A cysteine in the amino-terminal loop of interleukin-1 from the box turtle Terrapene carolina triunguis marks the site examined here, where that loop meets strands rich in aromatic side chains. The binder is a 77-residue miniprotein. All structures and effects come from a model's prediction and assessment of the interface, and none has been confirmed by experiment.

Target sequence: DFHKAGLAPCGVCCSLLWDVAQKSLYLRNNQLVAGYLQGSNSALEEKIYCVTNRFFKPEKFPIILGIQEGRRSLACGTGASPVLQLEDMNITELSRGGNETTRFIFFRSYKDGMWRFESAANPGWLLCTSAQSNEPLGLTLHQDAAHIVDFYFQLF

Starting binder sequence: QLSAAEKSLLRQIKRALRENPDNPDYRLKEPVEVTYGDVPLQFIQQTRDNIVELQDRRGDFYLARLDEDFETFEFIN

Co-folded model of the target and the binder:
């Protein structure tokens, strides 16, 4: 019975997110940083939890990202120099919100197996890592030699 | 045993991967429309762990596991 397909969406999805230079994400001094984790330090890698938000159009591929089973969310500050922050907001609560959740929303884009994440609150600003290891994740308006904006993003 | 809808979706996924080769880790250049029974979905990516990501028109994510021979298919959550 195709009308009773029983297709159930993922609630909170678990994923790994790493940049194209192969840097892993981990928590240091209450900030997400990107670096190379070797040996026993690989246990420090933060899994990224994600949900969608239905207020935004699905063709924009809206996504909310979090750590620690989604209990903390990635949020974008606004203004002339927006900054990336971690907030103690559960991503499942944000998934049900409307326009007030905009600072927690990224629009993900996909090309050739790589992803970019644009801040919904700051059009044109992309999630980035530093080309230097062990620096915090941030937002950048410009891709340049110092900023990596291309990520692998794999759900599991 | 796979349902008719599952078999059809699997065939559509195999076709999309065959027709849109890119590199061995990411076999899809852009999302491809597929169907599961009467439900339209977008096939977004296949991961290295043989997880396929699908999205419906409301924006909900669906994950499914398939084997390398495309003989098994199971939605997961």

In the starting model, binder Phe61 pairs its backbone with target Cys10 and sets its ring among target Cys13, Val51, Thr52, Ile63 and Arg108. The target has its own Phe61, which meets binder Ile44 and Gln55. Each mutant is built on and compared with the working design, initially this starting sequence, and its substitutions are kept only where stated.

Changing tyrosine 36 to alanine, glutamate 53 to glutamine and glycine 59 to tyrosine is predicted to destabilize the complex greatly. Binder Tyr36 originally rests on target Leu7, and Glu53 forms a salt bridge with target Arg108. The mutant cannot be placed reliably, but a ring replacing Gly59 might crowd target Thr52 and Pro58.

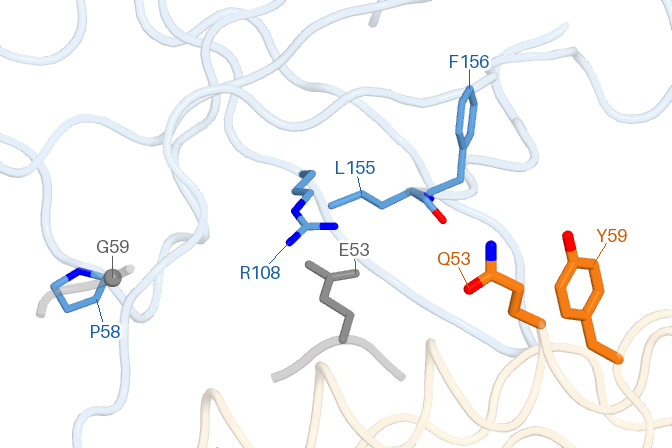
Glutamate 53 to glutamine and glycine 59 to tyrosine are overlaid on the earlier pose, with old side chains gray, new ones orange, and target Pro58, Arg108 and Leu155 blue. Dashes in these pictures mark polar contacts in a single prediction; a bond that most other predictions lack is treated as absent in the text.

The combination of aspartate 22 to asparagine, tyrosine 36 to tryptophan and isoleucine 44 to valine is predicted to be neutral. The larger Trp36 adds target Phe2 and Ala5 to its Leu7 contact, while the smaller Val44 loses target Phe61, so the effects may cancel. Binder position 22 makes no persistent contact.

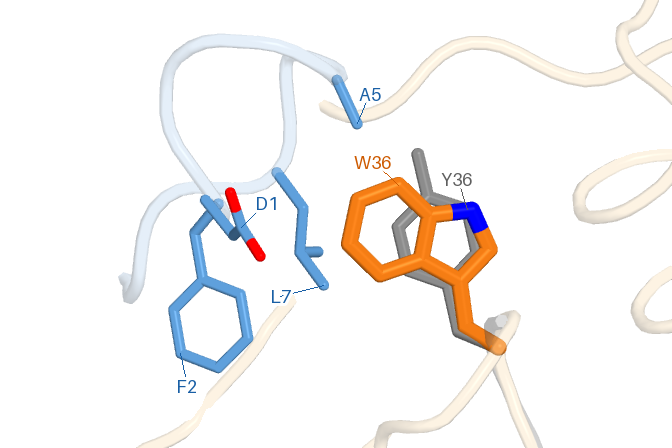
Tyrosine 36 to tryptophan is shown with target Phe2, Ala5 and Leu7.

With arginine 48 to serine, glutamine 55 to phenylalanine and isoleucine 76 to tyrosine, predicted binding is essentially unchanged. The binder shifts, Phe55 meets target Trp115, and Tyr76 reaches target Asp1, Phe2 and Cys10. Lost hydrogen bonds from binder positions 45 and 48 to target Phe153 and Gln154 may offset these gains.

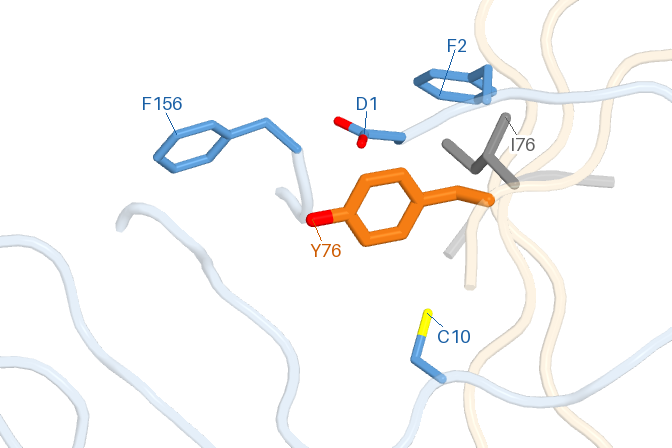
Isoleucine 76 to tyrosine is shown with target Asp1, Phe2, Cys10 and Phe156.

A mutant carrying aspartate 38 to serine, aspartate 60 to glutamine and leucine 63 to lysine matches the working design in silico. Gln60 trades a salt bridge with target Arg54 for a hydrogen bond to the target's Cys10 backbone. Lys63 similarly trades packing against target Leu155 for a bond to the Phe156 backbone, while binder position 38 stays unengaged.

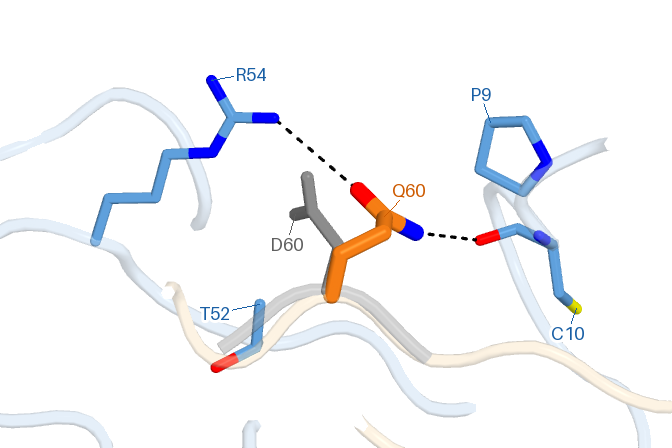
Aspartate 60 to glutamine appears beside target Pro9, Cys10 and Arg54.

The substitutions tyrosine 36 to tryptophan, isoleucine 44 to glutamate and phenylalanine 61 to methionine are disfavored by the calculation. No dependable binding mode emerges. Since Trp36 is tolerated above, the likelier causes are a charge facing target Phe61 and Trp115, or a flexible chain replacing the binder's ring beside target Cys13 and Ile63.

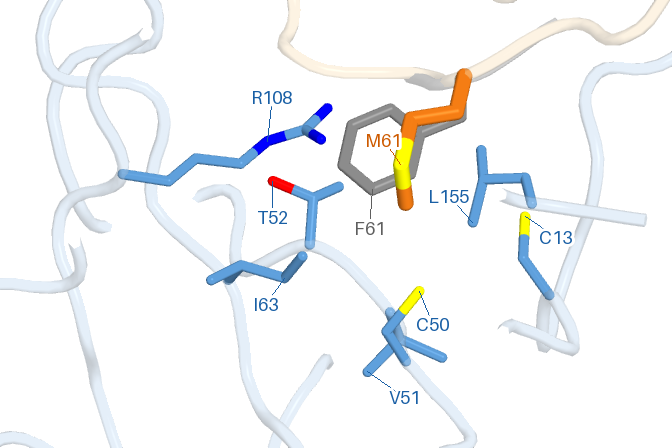
Phenylalanine 61 to methionine is drawn among target Cys13, Cys50, Ile63 and Arg108.

Introducing glutamine 45 to aspartate, glycine 59 to phenylalanine and phenylalanine 75 to methionine makes predicted binding weaker. The resulting geometry is uncertain. Aspartate lacks the amide with which Gln45 bonds to the backbone of target Phe153, bulk at binder position 59 may again crowd the site, and Met75 removes a ring from target Leu7.

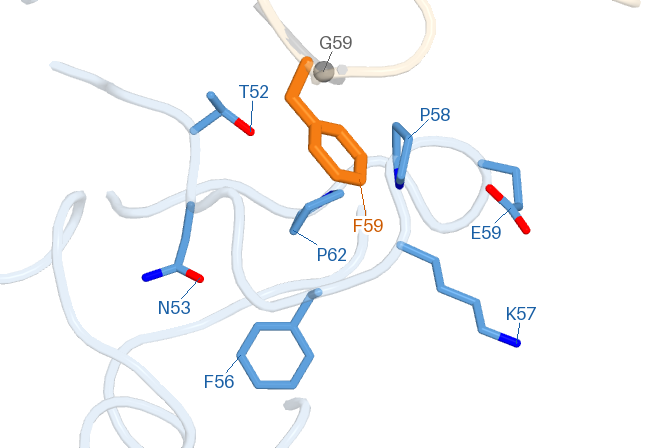
Glycine 59 to phenylalanine is overlaid on the earlier pose near target Thr52, Phe56 and Pro58.

Together, lysine 29 to arginine, aspartate 38 to leucine and arginine 57 to histidine are predicted to be neutral. Before and after, binder position 29 only grazes target Tyr110 and Asp112, position 57 skims target Pro58, and position 38 has no lasting partner. These loop side chains probably contribute little.

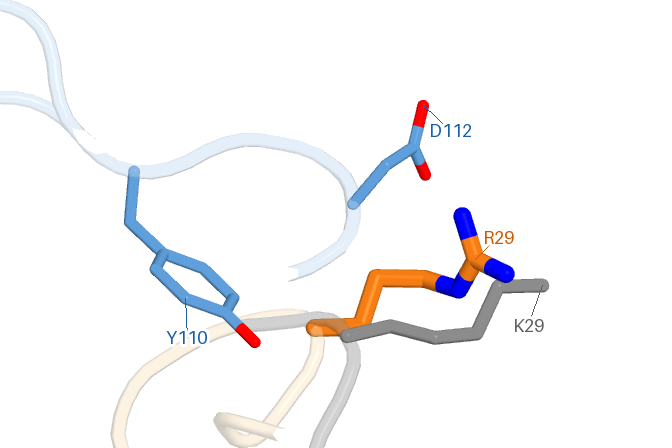
Lysine 29 to arginine is shown with target Tyr110 and Asp112.

Changing tyrosine 26 to phenylalanine, leucine 63 to methionine and isoleucine 76 to valine is neither favored nor disfavored by the calculation. Met63 preserves leucine's nonpolar contacts with target Cys10 and Leu155. Phe26 settles against target Gln154 and Val76 brushes target Cys10, without net benefit.

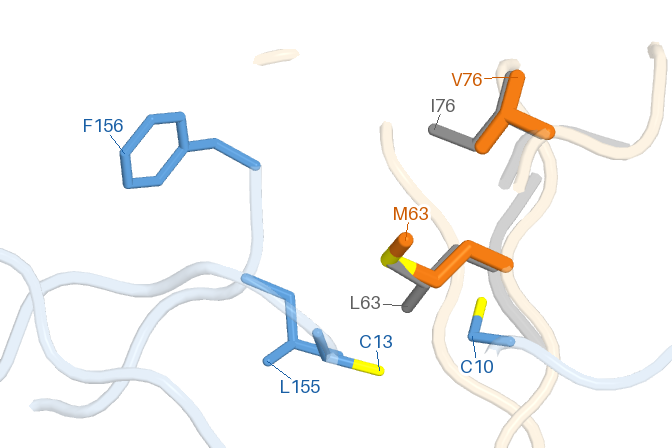
Leucine 63 to methionine and isoleucine 76 to valine appear with target Cys10, Leu155 and Phe156.

The mutant with tyrosine 26 to glycine, aspartate 38 to threonine and glutamate 53 to aspartate underperforms in silico. Its contacts are unresolved. The shorter Asp53 may reach target Arg108 less well in this arrangement, or Gly26 may loosen the binder loop facing target Asp112 and Gly113.

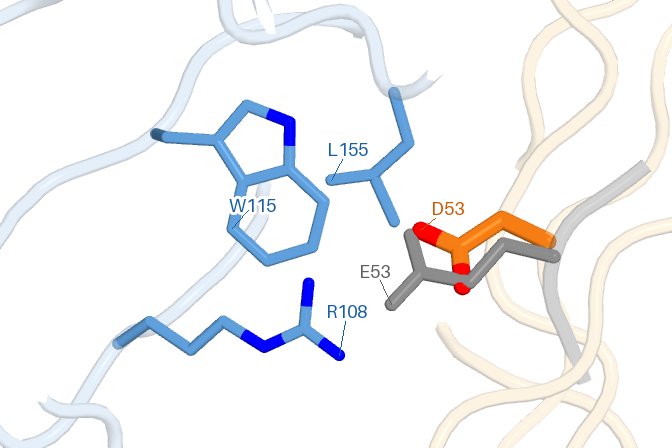
Glutamate 53 to aspartate is shown with target Arg108, Trp115 and Leu155.

Combining leucine 28 to proline, tyrosine 62 to proline and asparagine 77 to serine is predicted to be strongly deleterious. The model finds no convincing placement. Binder Tyr62 normally covers target Leu7, Ala8 and Pro9; proline removes that ring and a backbone hydrogen bond donor, plausibly distorting the strand that pairs with target Cys10.

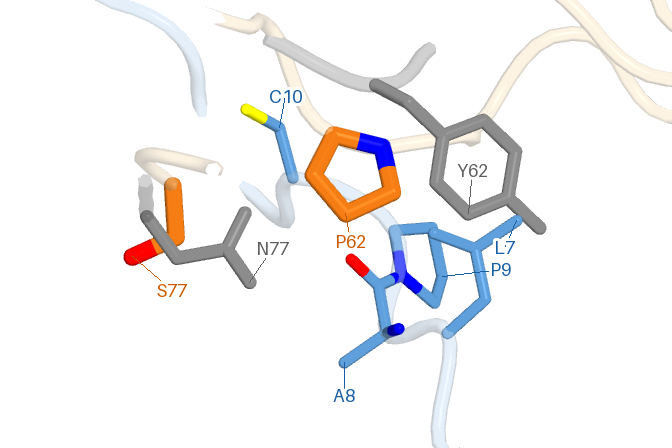
Tyrosine 62 to proline and asparagine 77 to serine are overlaid on the earlier pose along target Leu7 to Cys10.

With isoleucine 44 to phenylalanine, glutamate 74 to arginine and isoleucine 76 to lysine, predicted binding is stronger, and this mutant becomes the working design. The binder shifts so that Phe44 lies against target Tyr110 and Trp115, aromatic partners well suited to its ring. Binder Lys29 now pairs backbones with target Asp112, and Pro31 meets target Tyr110. Previously unengaged, binder positions 74 and 76 both reach target Phe2, with Arg74 also contacting target His3 and the like-charged Lys4, and Lys76 contacting target Phe156. Either region could account for the gain.

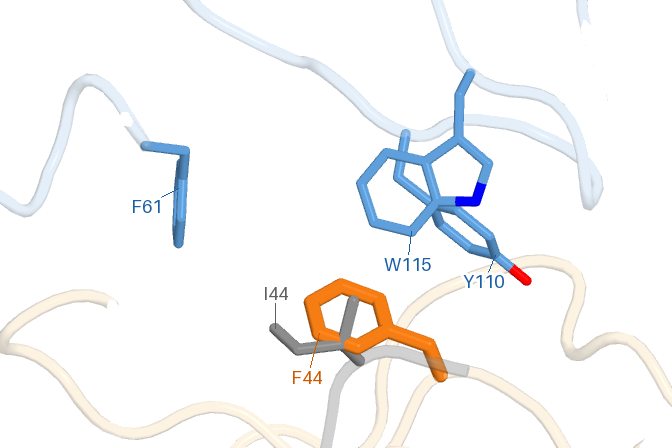
Isoleucine 44 to phenylalanine is drawn with target Phe61, Tyr110 and Trp115.

The substitutions arginine 27 to valine, glutamine 55 to glutamate and tyrosine 62 to phenylalanine are predicted to destabilize the complex severely. In the working design, Arg27 lies against target Gly113 and Tyr152, Gln55 touches target Phe61 and bonds to Arg108, and Tyr62 covers target Leu7 to Pro9. The mutant has no trustworthy pose, and these contacts do not explain so large a loss.

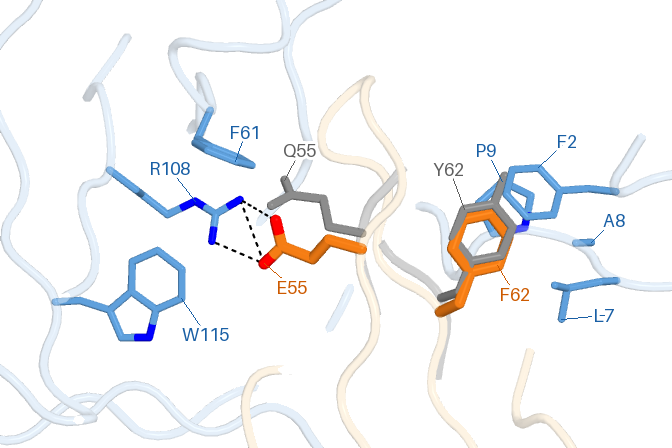
Tyrosine 62 to phenylalanine and glutamine 55 to glutamate appear with target Leu7, Pro9, Phe61 and Arg108.

A mutant carrying aspartate 25 to glycine, glutamate 53 to asparagine and phenylalanine 73 to leucine outperforms the working design in silico by a wide margin and replaces it. Glu53 has already lost its salt bridge in the shifted pose. Asn53 keeps the packing against target Leu155 and, being an amide, can donate a hydrogen bond to that residue's backbone. This new bond may help, but it is not isolated: Gly25 now grazes target Gln154, and Leu73 could act indirectly despite lacking a stable contact.

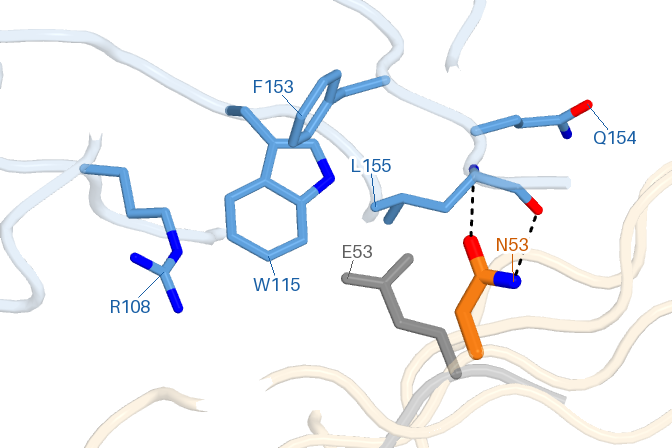
Glutamate 53 to asparagine is shown with target Arg108, Gln154 and Leu155.

Changing phenylalanine 44 to leucine, glutamine 45 to arginine and arginine 48 to isoleucine is heavily disfavored by the calculation. No reliable complex results. Leu44 may cover target Tyr110 and Trp115 less fully, and the long, charged Arg45 may fail to reproduce glutamine's bond to the target's Phe153 backbone.

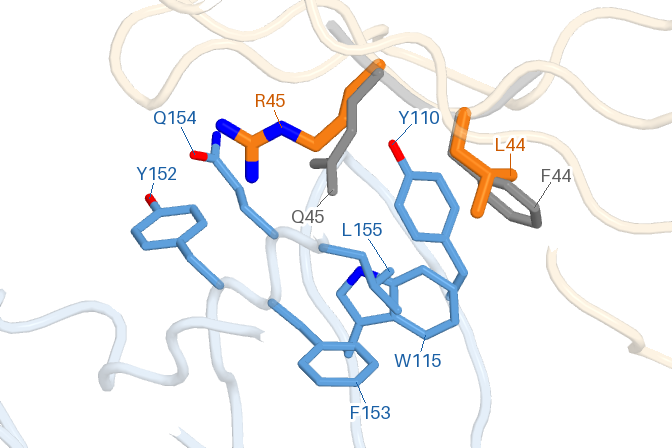
Glutamine 45 to arginine and phenylalanine 44 to leucine are overlaid on the earlier pose near target Tyr110, Trp115 and Phe153.

Together, aspartate 22 to valine, arginine 27 to proline and glutamine 46 to methionine are predicted to stabilize the complex, and all enter the working design. Pro27 retains the contacts with target Gly113 and Tyr152, while binder Gly25 and Lys29 gain backbone hydrogen bonds to target Gln154 and Gly113, respectively. Proline may stiffen this loop in a suitable shape. Val22 and Met46 make no persistent contact, although indirect contributions remain possible.

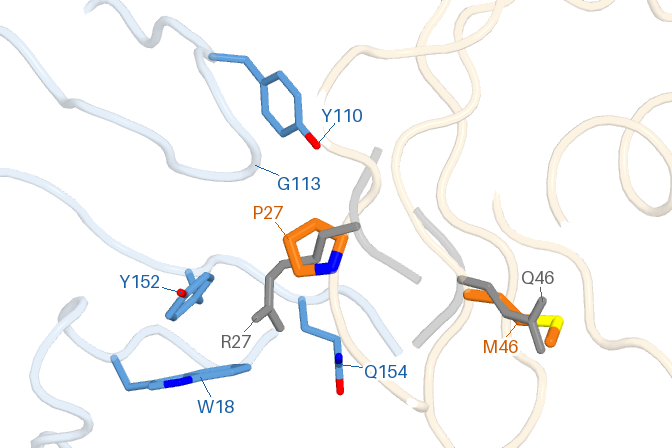
Arginine 27 to proline and glutamine 46 to methionine appear with target Gly113, Tyr152 and Gln154.

Introducing glutamate 6 to glutamine, leucine 28 to proline and phenylalanine 44 to proline makes predicted binding much weaker. Pro44 gives up target Tyr110 and Trp115, a likely cause. Pro28 keeps its backbone bond to target Tyr110, but its loop loses the bonds to target Gln154 and Gly113. A new bond from Gln6 to the target's Lys4 backbone does not compensate.

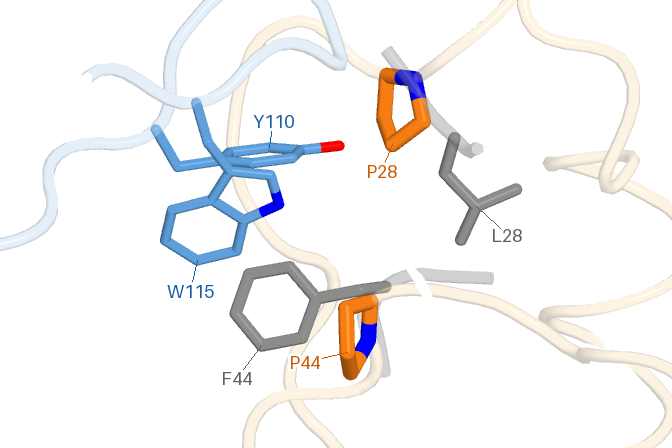
Leucine 28 to proline and phenylalanine 44 to proline are shown with target Tyr110 and Trp115.

The combination of aspartate 60 to glutamate, phenylalanine 61 to asparagine and alanine 64 to aspartate is predicted to be highly deleterious. Binder Phe61 now occupies a largely nonpolar pocket of target Cys13, Cys50, Ile63, Arg108, Phe153 and Leu155, which a small polar asparagine would probably fill poorly. Glu60 might also lose aspartate's bond to target Thr52, though the mutant's placement is too uncertain to tell.

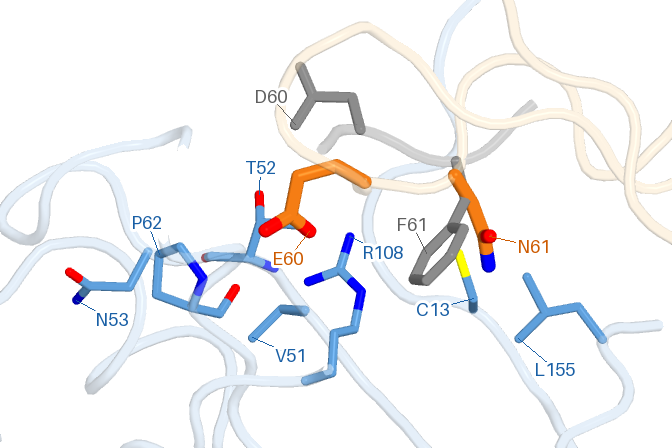
Phenylalanine 61 to asparagine and aspartate 60 to glutamate are overlaid on the earlier pose near target Cys13, Thr52, Arg108 and Leu155.

With tyrosine 26 to asparagine, lysine 29 to histidine and glutamine 55 to tryptophan, predicted binding stays about the same. His29 keeps the backbone pairing with target Asp112 and Gly113 and adds a side-chain bond to Asp112. Trp55 exchanges target Phe61 and Arg108 for Tyr110 and Trp115, perhaps an even trade, while Asn26 has no lasting partner.

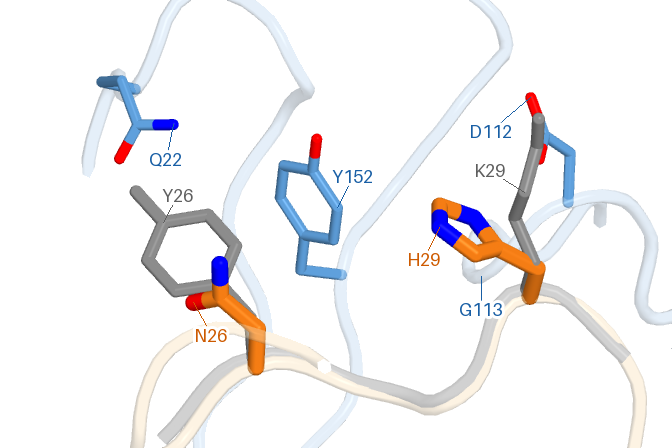
Lysine 29 to histidine and tyrosine 26 to asparagine appear with target Gln22, Asp112, Gly113 and Tyr152.

The best design overall carries Val22, Gly25, Pro27, Phe44, Met46, Asn53, Leu73, Arg74 and Lys76. Its interface is modelled with confidence, and its predicted binding is much stronger than that of the starting binder.

Final binder sequence: QLSAAEKSLLRQIKRALRENPVNPGYPLKEPVEVTYGDVPLQFFQMTRDNIVNLQDRRGDFYLARLDEDFETLRFKN

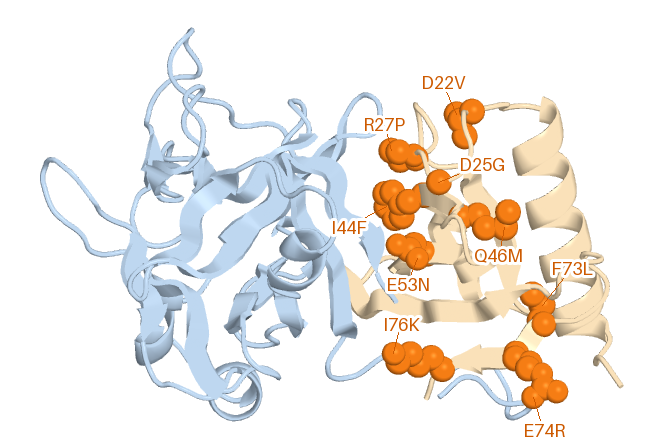
The whole final complex shows the target in pale blue, the binder in pale orange, and side chains that differ from the start as orange spheres.

The predictions favor a binder strand paired with target Cys10, with phenylalanine at position 61 filling the adjacent pocket and tyrosine at 62 covering target Leu7 to Pro9. They favor an aromatic ring at binder position 44 against target Tyr110 and Trp115, and neutral amides at 45 and 53 that bond to the backbone of target Phe153 and Leu155. At the edges, a binder loop containing Gly25 and Pro27 makes backbone bonds to target Tyr110, Asp112, Gly113 and Gln154, while long basic side chains at 74 and 76 lie against target Phe2. Because the substitutions arrive in groups, these individual preferences are inferences.

Binder positions 29 and 63 tolerate some variation, and position 55 accepts aromatic rings. The features to avoid, judging from the disfavored mutants, are bulky replacements for Gly59, loss of the ring at 61, charged side chains at 44 or 45, and proline at strand positions 44 and 62.